The target, a peptidase inhibitor family I36 protein from Actinomadura (possibly one domain of it): MPSTLTRKTALLGSALALASAGALAPAGAAPASADAPAASAVRGKCGGNVPANPVRWSYGKGSCALLGRPGAWHGFRWTATDGYAALQIMTYNTRGQAYWVKCGSGGGVCQVPIGNHAFTPRFRGWDALRFAHIWISY

The starting binder, a nanobody of 118 residues: QLQLVESGGGLVQAGGSLRLSCTASGSTWAMGWFRQGPGKEREFVASIRVSSGRTYYADSVKGRFTISRDNAKNTLYLQMNSLKSEDTAVYYCAAVEPSSLDEGYKHWGKGTRVTVSS

Folding the sequences together gives this model.
């Protein structure tokens, strides 16, 4: 059953969780500007991006697989072109059923229960008001 | 269940104007107009964020169409000016619920047809 126990973590603002949840090097963890500079030049960093628009969900996937353990969580830092772009991240419950974790809108850190699974994260984006874009690092 | 009822469609000459209306039966976080022309996929036309009144438009309609809303009547409008034959479509009103922001436009009207003749 993909009915979720997923607790949405909007911007709760705990830097400690970011540091332990696979945060990238402090200087490179987020682009210096929201203009999405070319973070692709940094090796070893996991990322993804997805459009967002009012017509339909747009889909994307991450650049790296995650390896989980029972009870594991992973933090996804993300930014967007506006405060209304919404992100969801696919994960799996203990029965291996896929479901979408709601990450809120406008950017922040999304804490995702990855559990005892190995997978490349999948993303989807939507924006009720206009065309926008979402960038993710994890 | 949030219900949306459109009206105001019809036949109009190119260069003419029409005003579409859509009445919502309950609270909305955002509302939008979408359209589907013959043989085409549904496309975005315009949206409004209900609390702020901020509006957004597809490039194809900017300067010609105006979305607005009467909050007291819970009614959305689309003023369409300088109509072109390519504006011929079924126009749909759609809404986002306050409690389900991440689920997109879940509520749709049945549509109102606009035909622009040359």
């Amino acid at each position: 059953m993909p009915s979720t126990l997923t607790r949405k973590t909007a911007l709760l603002g705990s830097a400690l969780a970011l540091a332990s949840a696979g945060a990238l090097a402090p200087a490179g963890a987020a682009p210096a500007s929201a203009d999405a500079p070319a973070a692709s030049a940094v090796r070893g960093k996991c990322g993804g991006n997805v459009p967002a628009n009012p017509v339909r969900w747009s889909y994307g996937k991450g650049s790296c697989a995650l390896l989980g353990r029972p009870g594991a969580w992973h933090g996804f830092r993300w930014t967007a072109t506006d405060g209304y772009a919404a992100l969801q991240i696919m994960t799996y419950n203990t029965r291996g059923q896929a479901y979408w974790v709601k990450c809120g809108s406008g950017g922040g850190v999304c804490q995702v229960p990855i559990g005892n699974h190995a997978f490349t994260p999948r993303f989807r984006g939507w924006d009720a008001l206009r065309f926008a874009h979402i960038w993710i690092s994890y | 269940q949030l219900q949306l009822v459109e009206s105001g469609g019809g036949l109009v000459q190119a260069g003419g104007s029409l005003r579409l209306s859509c009445t919502a039966s309950g609270s909305t976080w955002a509302m939008g107009w979408f359209r589907q022309g013959p043989g085409k996929e549904r496309e975005f036309v315009a949206s409004i964020r209900v609390s702020s009144g901020r509006t957004y438009y597809a490039d194809s309609v900017k300067g010609r169409f105006t979305i607005s809303r009467d909050n007291a009547k819970n009614t959305l409008y689309l003023q369409m000016n300088s109509l072109k034959s390519e504006d011929t479509a079924v126009y749909y009103c759609a809404a986002v619920e306050p409690s389900s922001l991440d689920e997109g436009y879940k509520h749709w009207g049945k549509g109102t047809r606009v035909t622009v003749s040359s």

The site is mostly loops: target P54, V55 and R56 on one, Y84 on another, and A128 through F131 on a third, with K102 and W126 on strands. At the start, binder W29, S47, R49 and Y56 gather around target L129. Binder F34 and F44 rest on target P54, binder E41 forms a salt bridge with target R56, and binder Y105 lies against target W126 and A128.

Every structure and every effect on binding here comes from a model's assessment of a predicted interface, and none is measured. Numbering is sequential along each chain and follows no antibody scheme. Each round makes one mutation in the baseline, the best design so far.

## Round 1: W29

What happens when W29->F shrinks an aromatic side chain in the binder's CDR1?

Prediction: The variant is less likely to bind, by the model. Tryptophan rests on target Y84 and L129, whereas with phenylalanine the binder cannot be placed reliably. The smaller ring may cover too little of this surface.

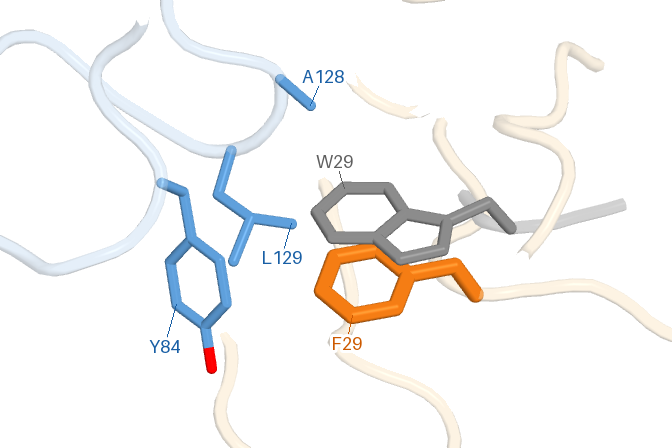
W29->F beside target Y84, A128 and L129, with the old side chain gray, the new one orange and target residues blue. Dashes in these pictures mark polar contacts in a single prediction; a bond that most other predictions lack is treated as absent in the text.

## Round 2: Y56

How does Y56->T, at the end of CDR2, compare with the baseline?

Prediction: It is expected to be a much weaker binder. Tyrosine lies against target L129 and R130, and without it the docking becomes uncertain. Threonine keeps a hydroxyl but probably lacks the ring's reach.

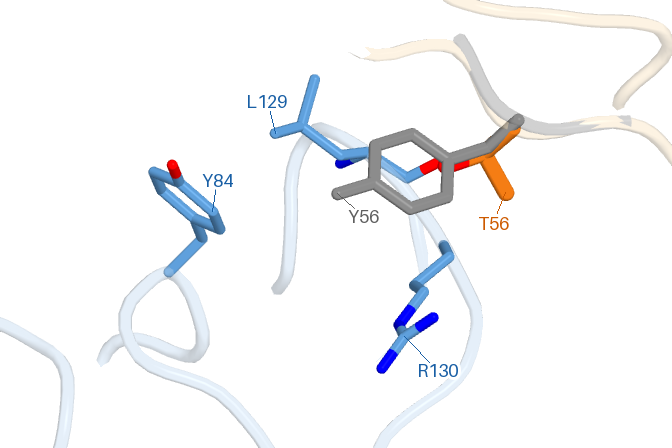
Y56->T with target Y84, L129 and R130.

## Round 3: L101

What comes of L101->M, which puts an unbranched hydrophobic chain in CDR3?

Prediction: The variant comes out ahead and becomes the baseline. Both leucine and methionine only graze target W126, so the contacts do not explain the gain.

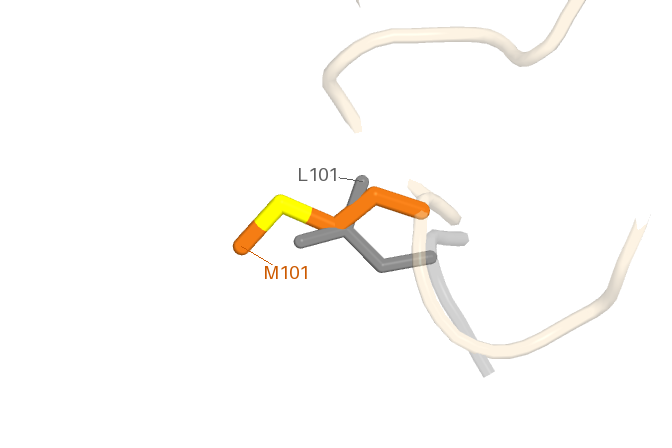
L101->M, with no target residue near enough to draw.

## Round 4: W29

With M101 in place, how does W29->F fare?

Prediction: It is far inferior by the score. In this baseline, tryptophan leans on target Y84, and phenylalanine again leaves the complex poorly defined. The larger ring system seems to matter in both backgrounds.

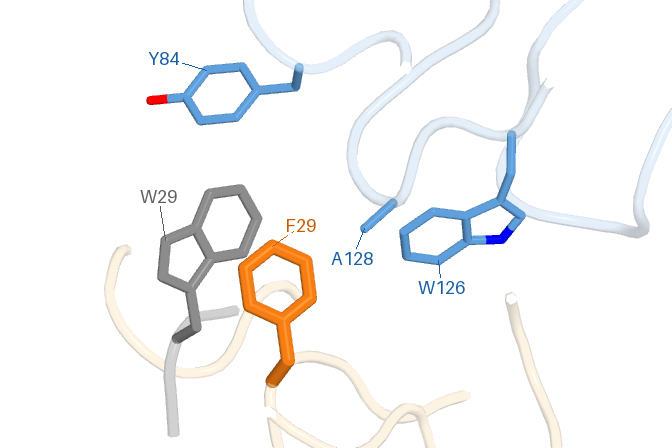
W29->F near target Y84, W126 and A128.

## Round 5: R54

What follows when R54->M removes a positive charge from CDR2?

Prediction: A weaker binder is expected. Arginine only brushes target Y84, and methionine makes no lasting contact. Elsewhere, binder F34 loses target V55 and binder F44 loses target F131, which suggests that a peripheral residue can influence how the framework sits.

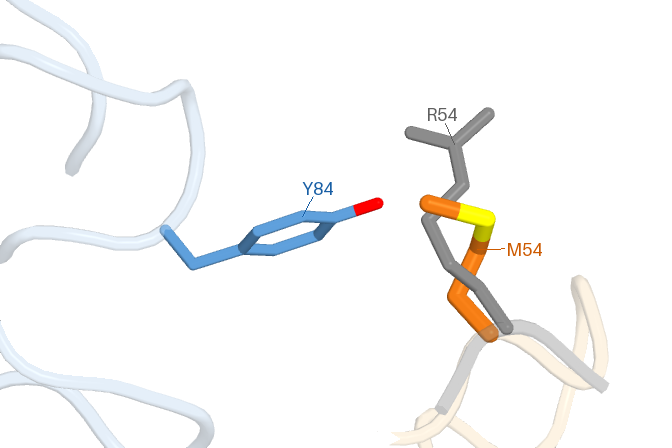
R54->M next to target Y84.

## Round 6: G104

G104->P trades the most flexible residue for the most constrained. What does that do in CDR3?

Prediction: This design is far more likely to bind, by the model, and is carried forward. Glycine hardly reaches target W126, while proline packs against both W57 and W126. Binder A30 and F44 gain contact with target L129, and binder E103 gains a backbone hydrogen bond to target W126. Proline's ring generally pairs well with aromatic faces, and it may also steady the loop.

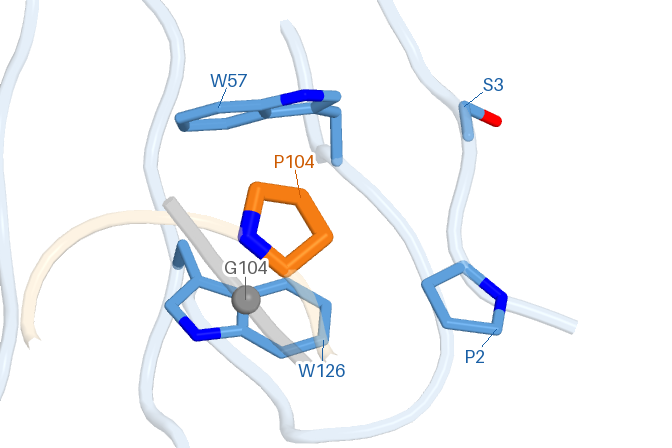
G104->P with target P2, S3, W57 and W126.

## Round 7: P104

How does a branched hydrophobic side chain, P104->I, do here?

Prediction: It falls far behind the baseline. Proline's fit against target W57 and W126 gives way to an uncertain placement of the binder. Isoleucine's bulk, branching right beside the backbone, may be hard to accommodate.

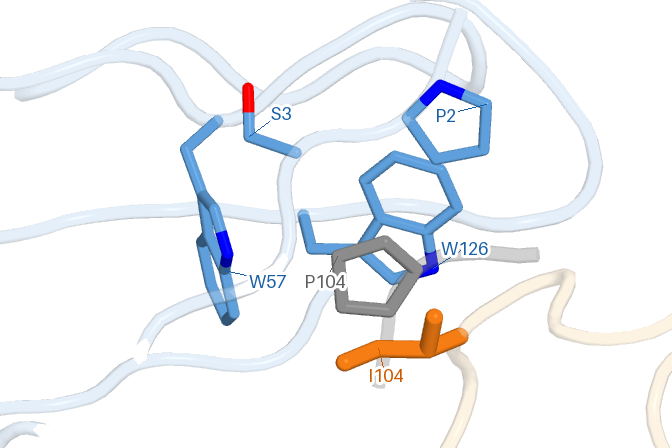
P104->I beside target W57 and W126.

## Round 8: P104

And what of a small polar residue, P104->N?

Prediction: The two designs are about level by the score, and proline stays. Asparagine keeps the packing on target W57 but not on W126, and binder F44 loses target L129. Proline's ring thus seems dispensable: a compact side chain that suits a turn and reaches W57 may be enough.

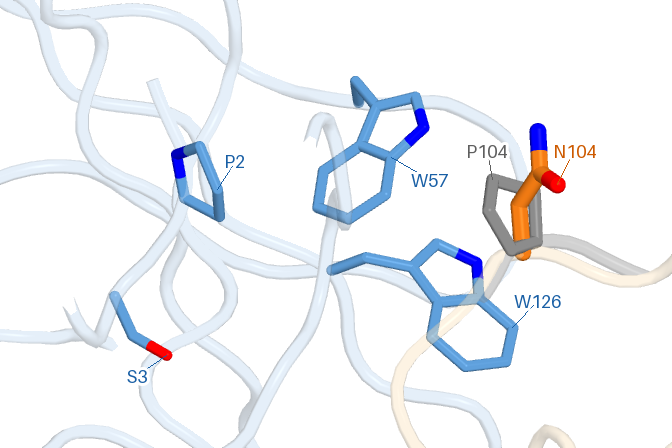
P104->N beside target W57 and W126.

## Round 9: S99

What is the effect of S99->P, earlier in CDR3?

Prediction: The variant is expected to be a stronger binder and takes over as the baseline. Neither residue holds a contact with the target, but binder M101 now packs against target Y84, A128 and L129. Meanwhile, binder W29 releases Y84 and L129, and binder A30 releases L129. Proline plausibly shapes CDR3 so that methionine occupies surface previously covered by CDR1.

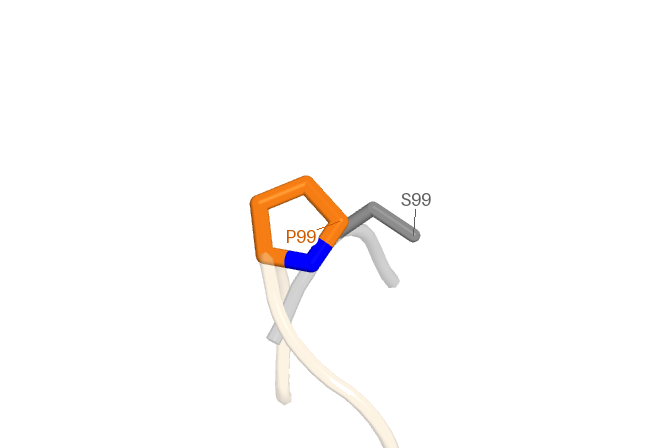
S99->P, with no target residue near enough to draw.

## Round 10: S47

What does S47->Y do by placing a large ring at the start of CDR2?

Prediction: Binding becomes much less likely, by the model. Serine packs against target L129 and hydrogen bonds to its backbone. Tyrosine keeps no stable contact, and the binder docks differently, probably because the ring cannot fit where serine does.

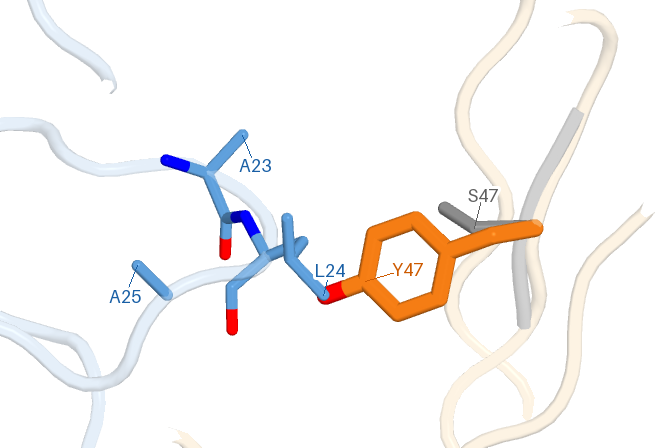
S47->Y with target A23, L24 and A25.

## Round 11: Y56

Where does Y56->L, an exchange of aromatic for aliphatic, leave the design?

Prediction: It lands far behind. Tyrosine's packing on target L129 and R130 is replaced by no dependable arrangement. Taken with the threonine result, this suggests that neither a hydroxyl nor hydrophobicity alone substitutes for the long, flat side chain.

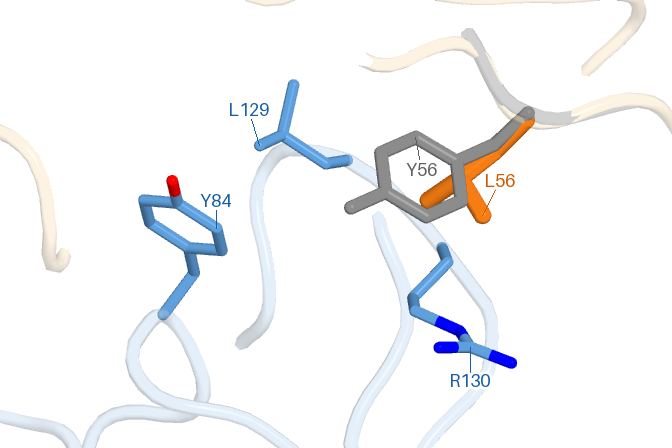
Y56->L with target Y84, L129 and R130.

## Round 12: S47

How about a long, flexible, charged side chain, S47->R?

Prediction: By the score, it is far inferior. Serine's hold on target L129 is lost, and arginine merely skims target A128 as the binder shifts. Binder E41 trades its salt bridge with target R56 for packing on F131. Binder F44 leaves target P54 and F131 for a backbone hydrogen bond with L129, and binder D102 meets target K102. These new contacts apparently cannot make up for the displacement.

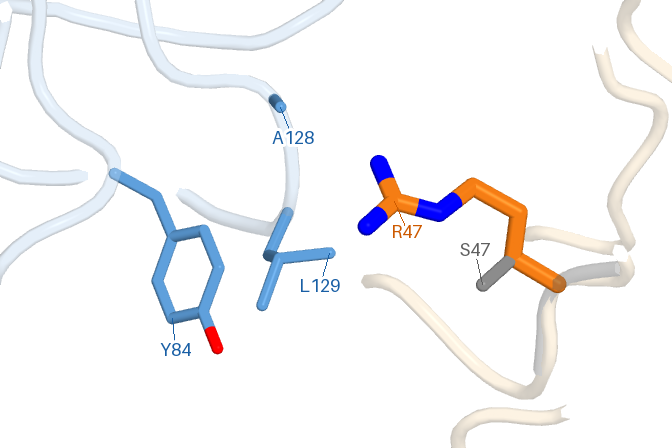
S47->R near target Y84, A128 and L129.

## Round 13: Y105

What happens when Y105->W enlarges an aromatic residue in CDR3?

Prediction: The model expects a much weaker binder. Tyrosine packs against target W126 and A128 and hydrogen bonds to the A128 backbone, while tryptophan yields no convincing complex. Its different shape and polar group may not satisfy both roles.

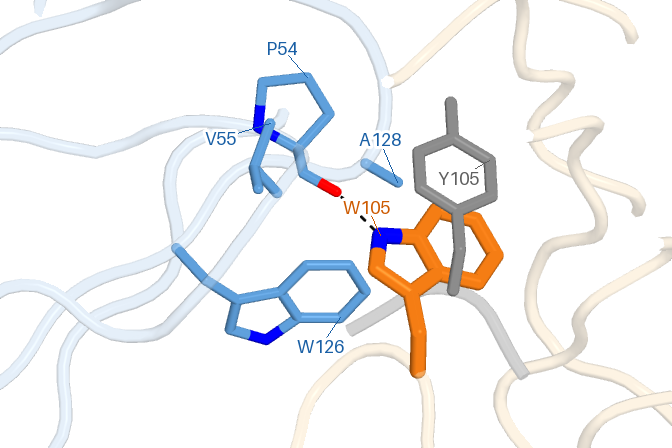
Y105->W among target P54, V55, W126 and A128.

## Round 14: S47

How does the nonpolar, medium-sized option, S47->I, compare?

Prediction: It comes out far behind, with no settled docking. Isoleucine has no hydroxyl to offer the backbone of target L129. All three replacements are larger than serine, so crowding and the lost hydrogen bond are both plausible causes.

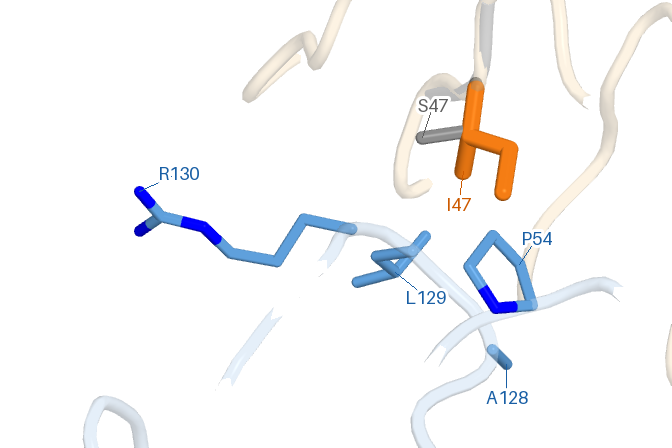
S47->I among target P54, A128, L129 and R130.

## Round 15: Y105

What does Y105->R bring, with a charged hydrogen bond donor in place of the ring?

Prediction: The design is far less likely to bind, by the model. Tyrosine's contacts with target W126 and A128 give way to an unreliable placement. Arginine and tryptophan can both donate hydrogen bonds, so tyrosine's particular geometry is probably what counts.

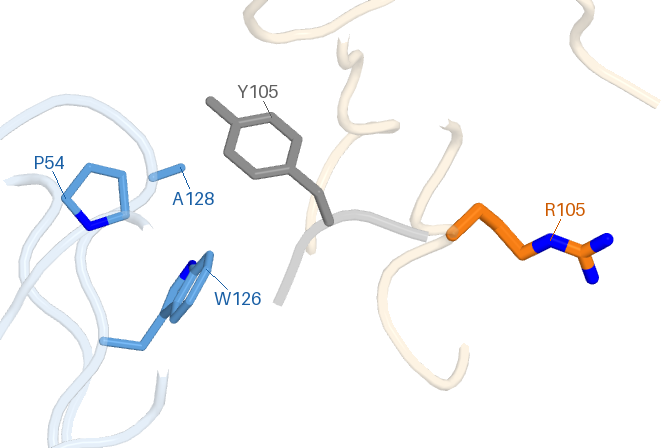
Y105->R with target P54, W126 and A128.

## Round 16: A30

What results from adding hydrophobic bulk to CDR1 with A30->I?

Prediction: The variant is far inferior by the score. Alanine scarcely meets target L129, whereas isoleucine packs against A128 and L129. However, binder M101 loses those same two residues, and binder D102 loses target A86. Isoleucine appears to compete with CDR3 for one patch.

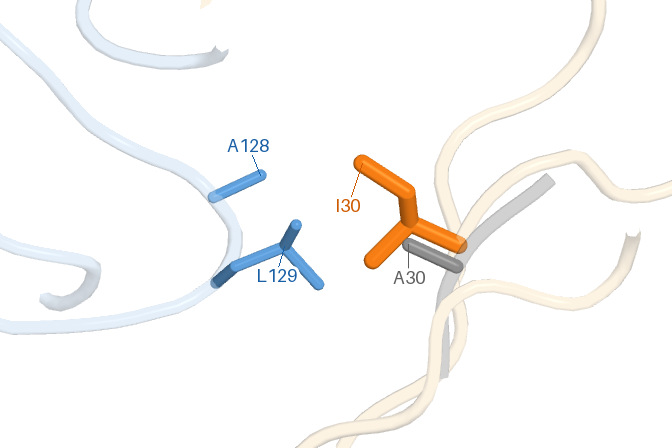
A30->I beside target A128 and L129.

## Round 17: P104

How does P104->L fare, with its branch one carbon farther out than isoleucine's?

Prediction: It is expected to bind much more weakly. Leucine keeps proline's contacts with target W57 and W126 and adds R56. Yet binder M101 loses target A128, binder D102 loses target A86, and binder E103 loses its backbone hydrogen bond to W126. The extra bulk seems to unseat the neighbouring stretch of CDR3.

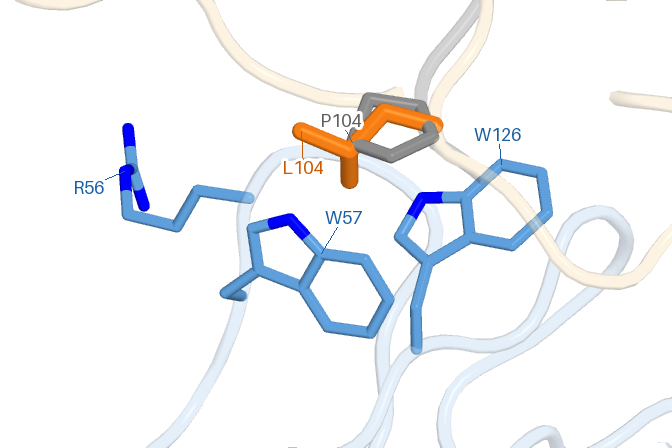
P104->L with target R56, W57 and W126.

## The resulting design

The best design carries L101M's methionine together with G104->P and S99->P. It comes out far ahead of the start in the prediction, and its interface is modelled with confidence.

Its sequence: QLQLVESGGGLVQAGGSLRLSCTASGSTWAMGWFRQGPGKEREFVASIRVSSGRTYYADSVKGRFTISRDNAKNTLYLQMNSLKSEDTAVYYCAAVEPPSMDEPYKHWGKGTRVTVSS

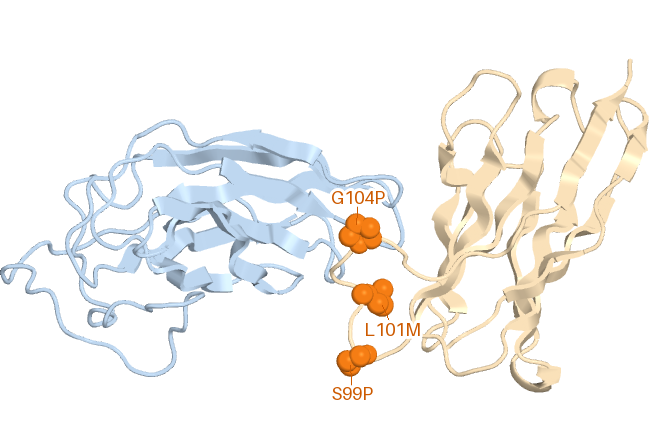
The whole complex, with the target pale blue, the binder pale orange and the side chains that differ from the start as orange spheres.

## What does this target want from a binder?

The predictions favor a close fit around target L129: a small serine at binder position 47 to hydrogen bond with its backbone, tyrosine at 56 against L129 and R130, and methionine at 101 across Y84, A128 and L129. Proline at 99 seems to help indirectly. By the target's tryptophans, they favor a compact proline or asparagine at binder position 104, and tyrosine at 105 to pack on W126 and bond to the A128 backbone.

Binder F34, F44, R49 and D102 add packing, while binder E41 and E103 form salt bridges with target R56 and K102, respectively. These positions are never varied, so their preferences remain open.

The predictions disfavor larger residues at binder position 47, bulky branched ones at 30 and 104, and the tested replacements for Y56, Y105 and R54. They also prefer tryptophan to phenylalanine at 29, at least while it touches the target. Extra contact from one side chain is not favored when it costs the CDR3 loop its fit.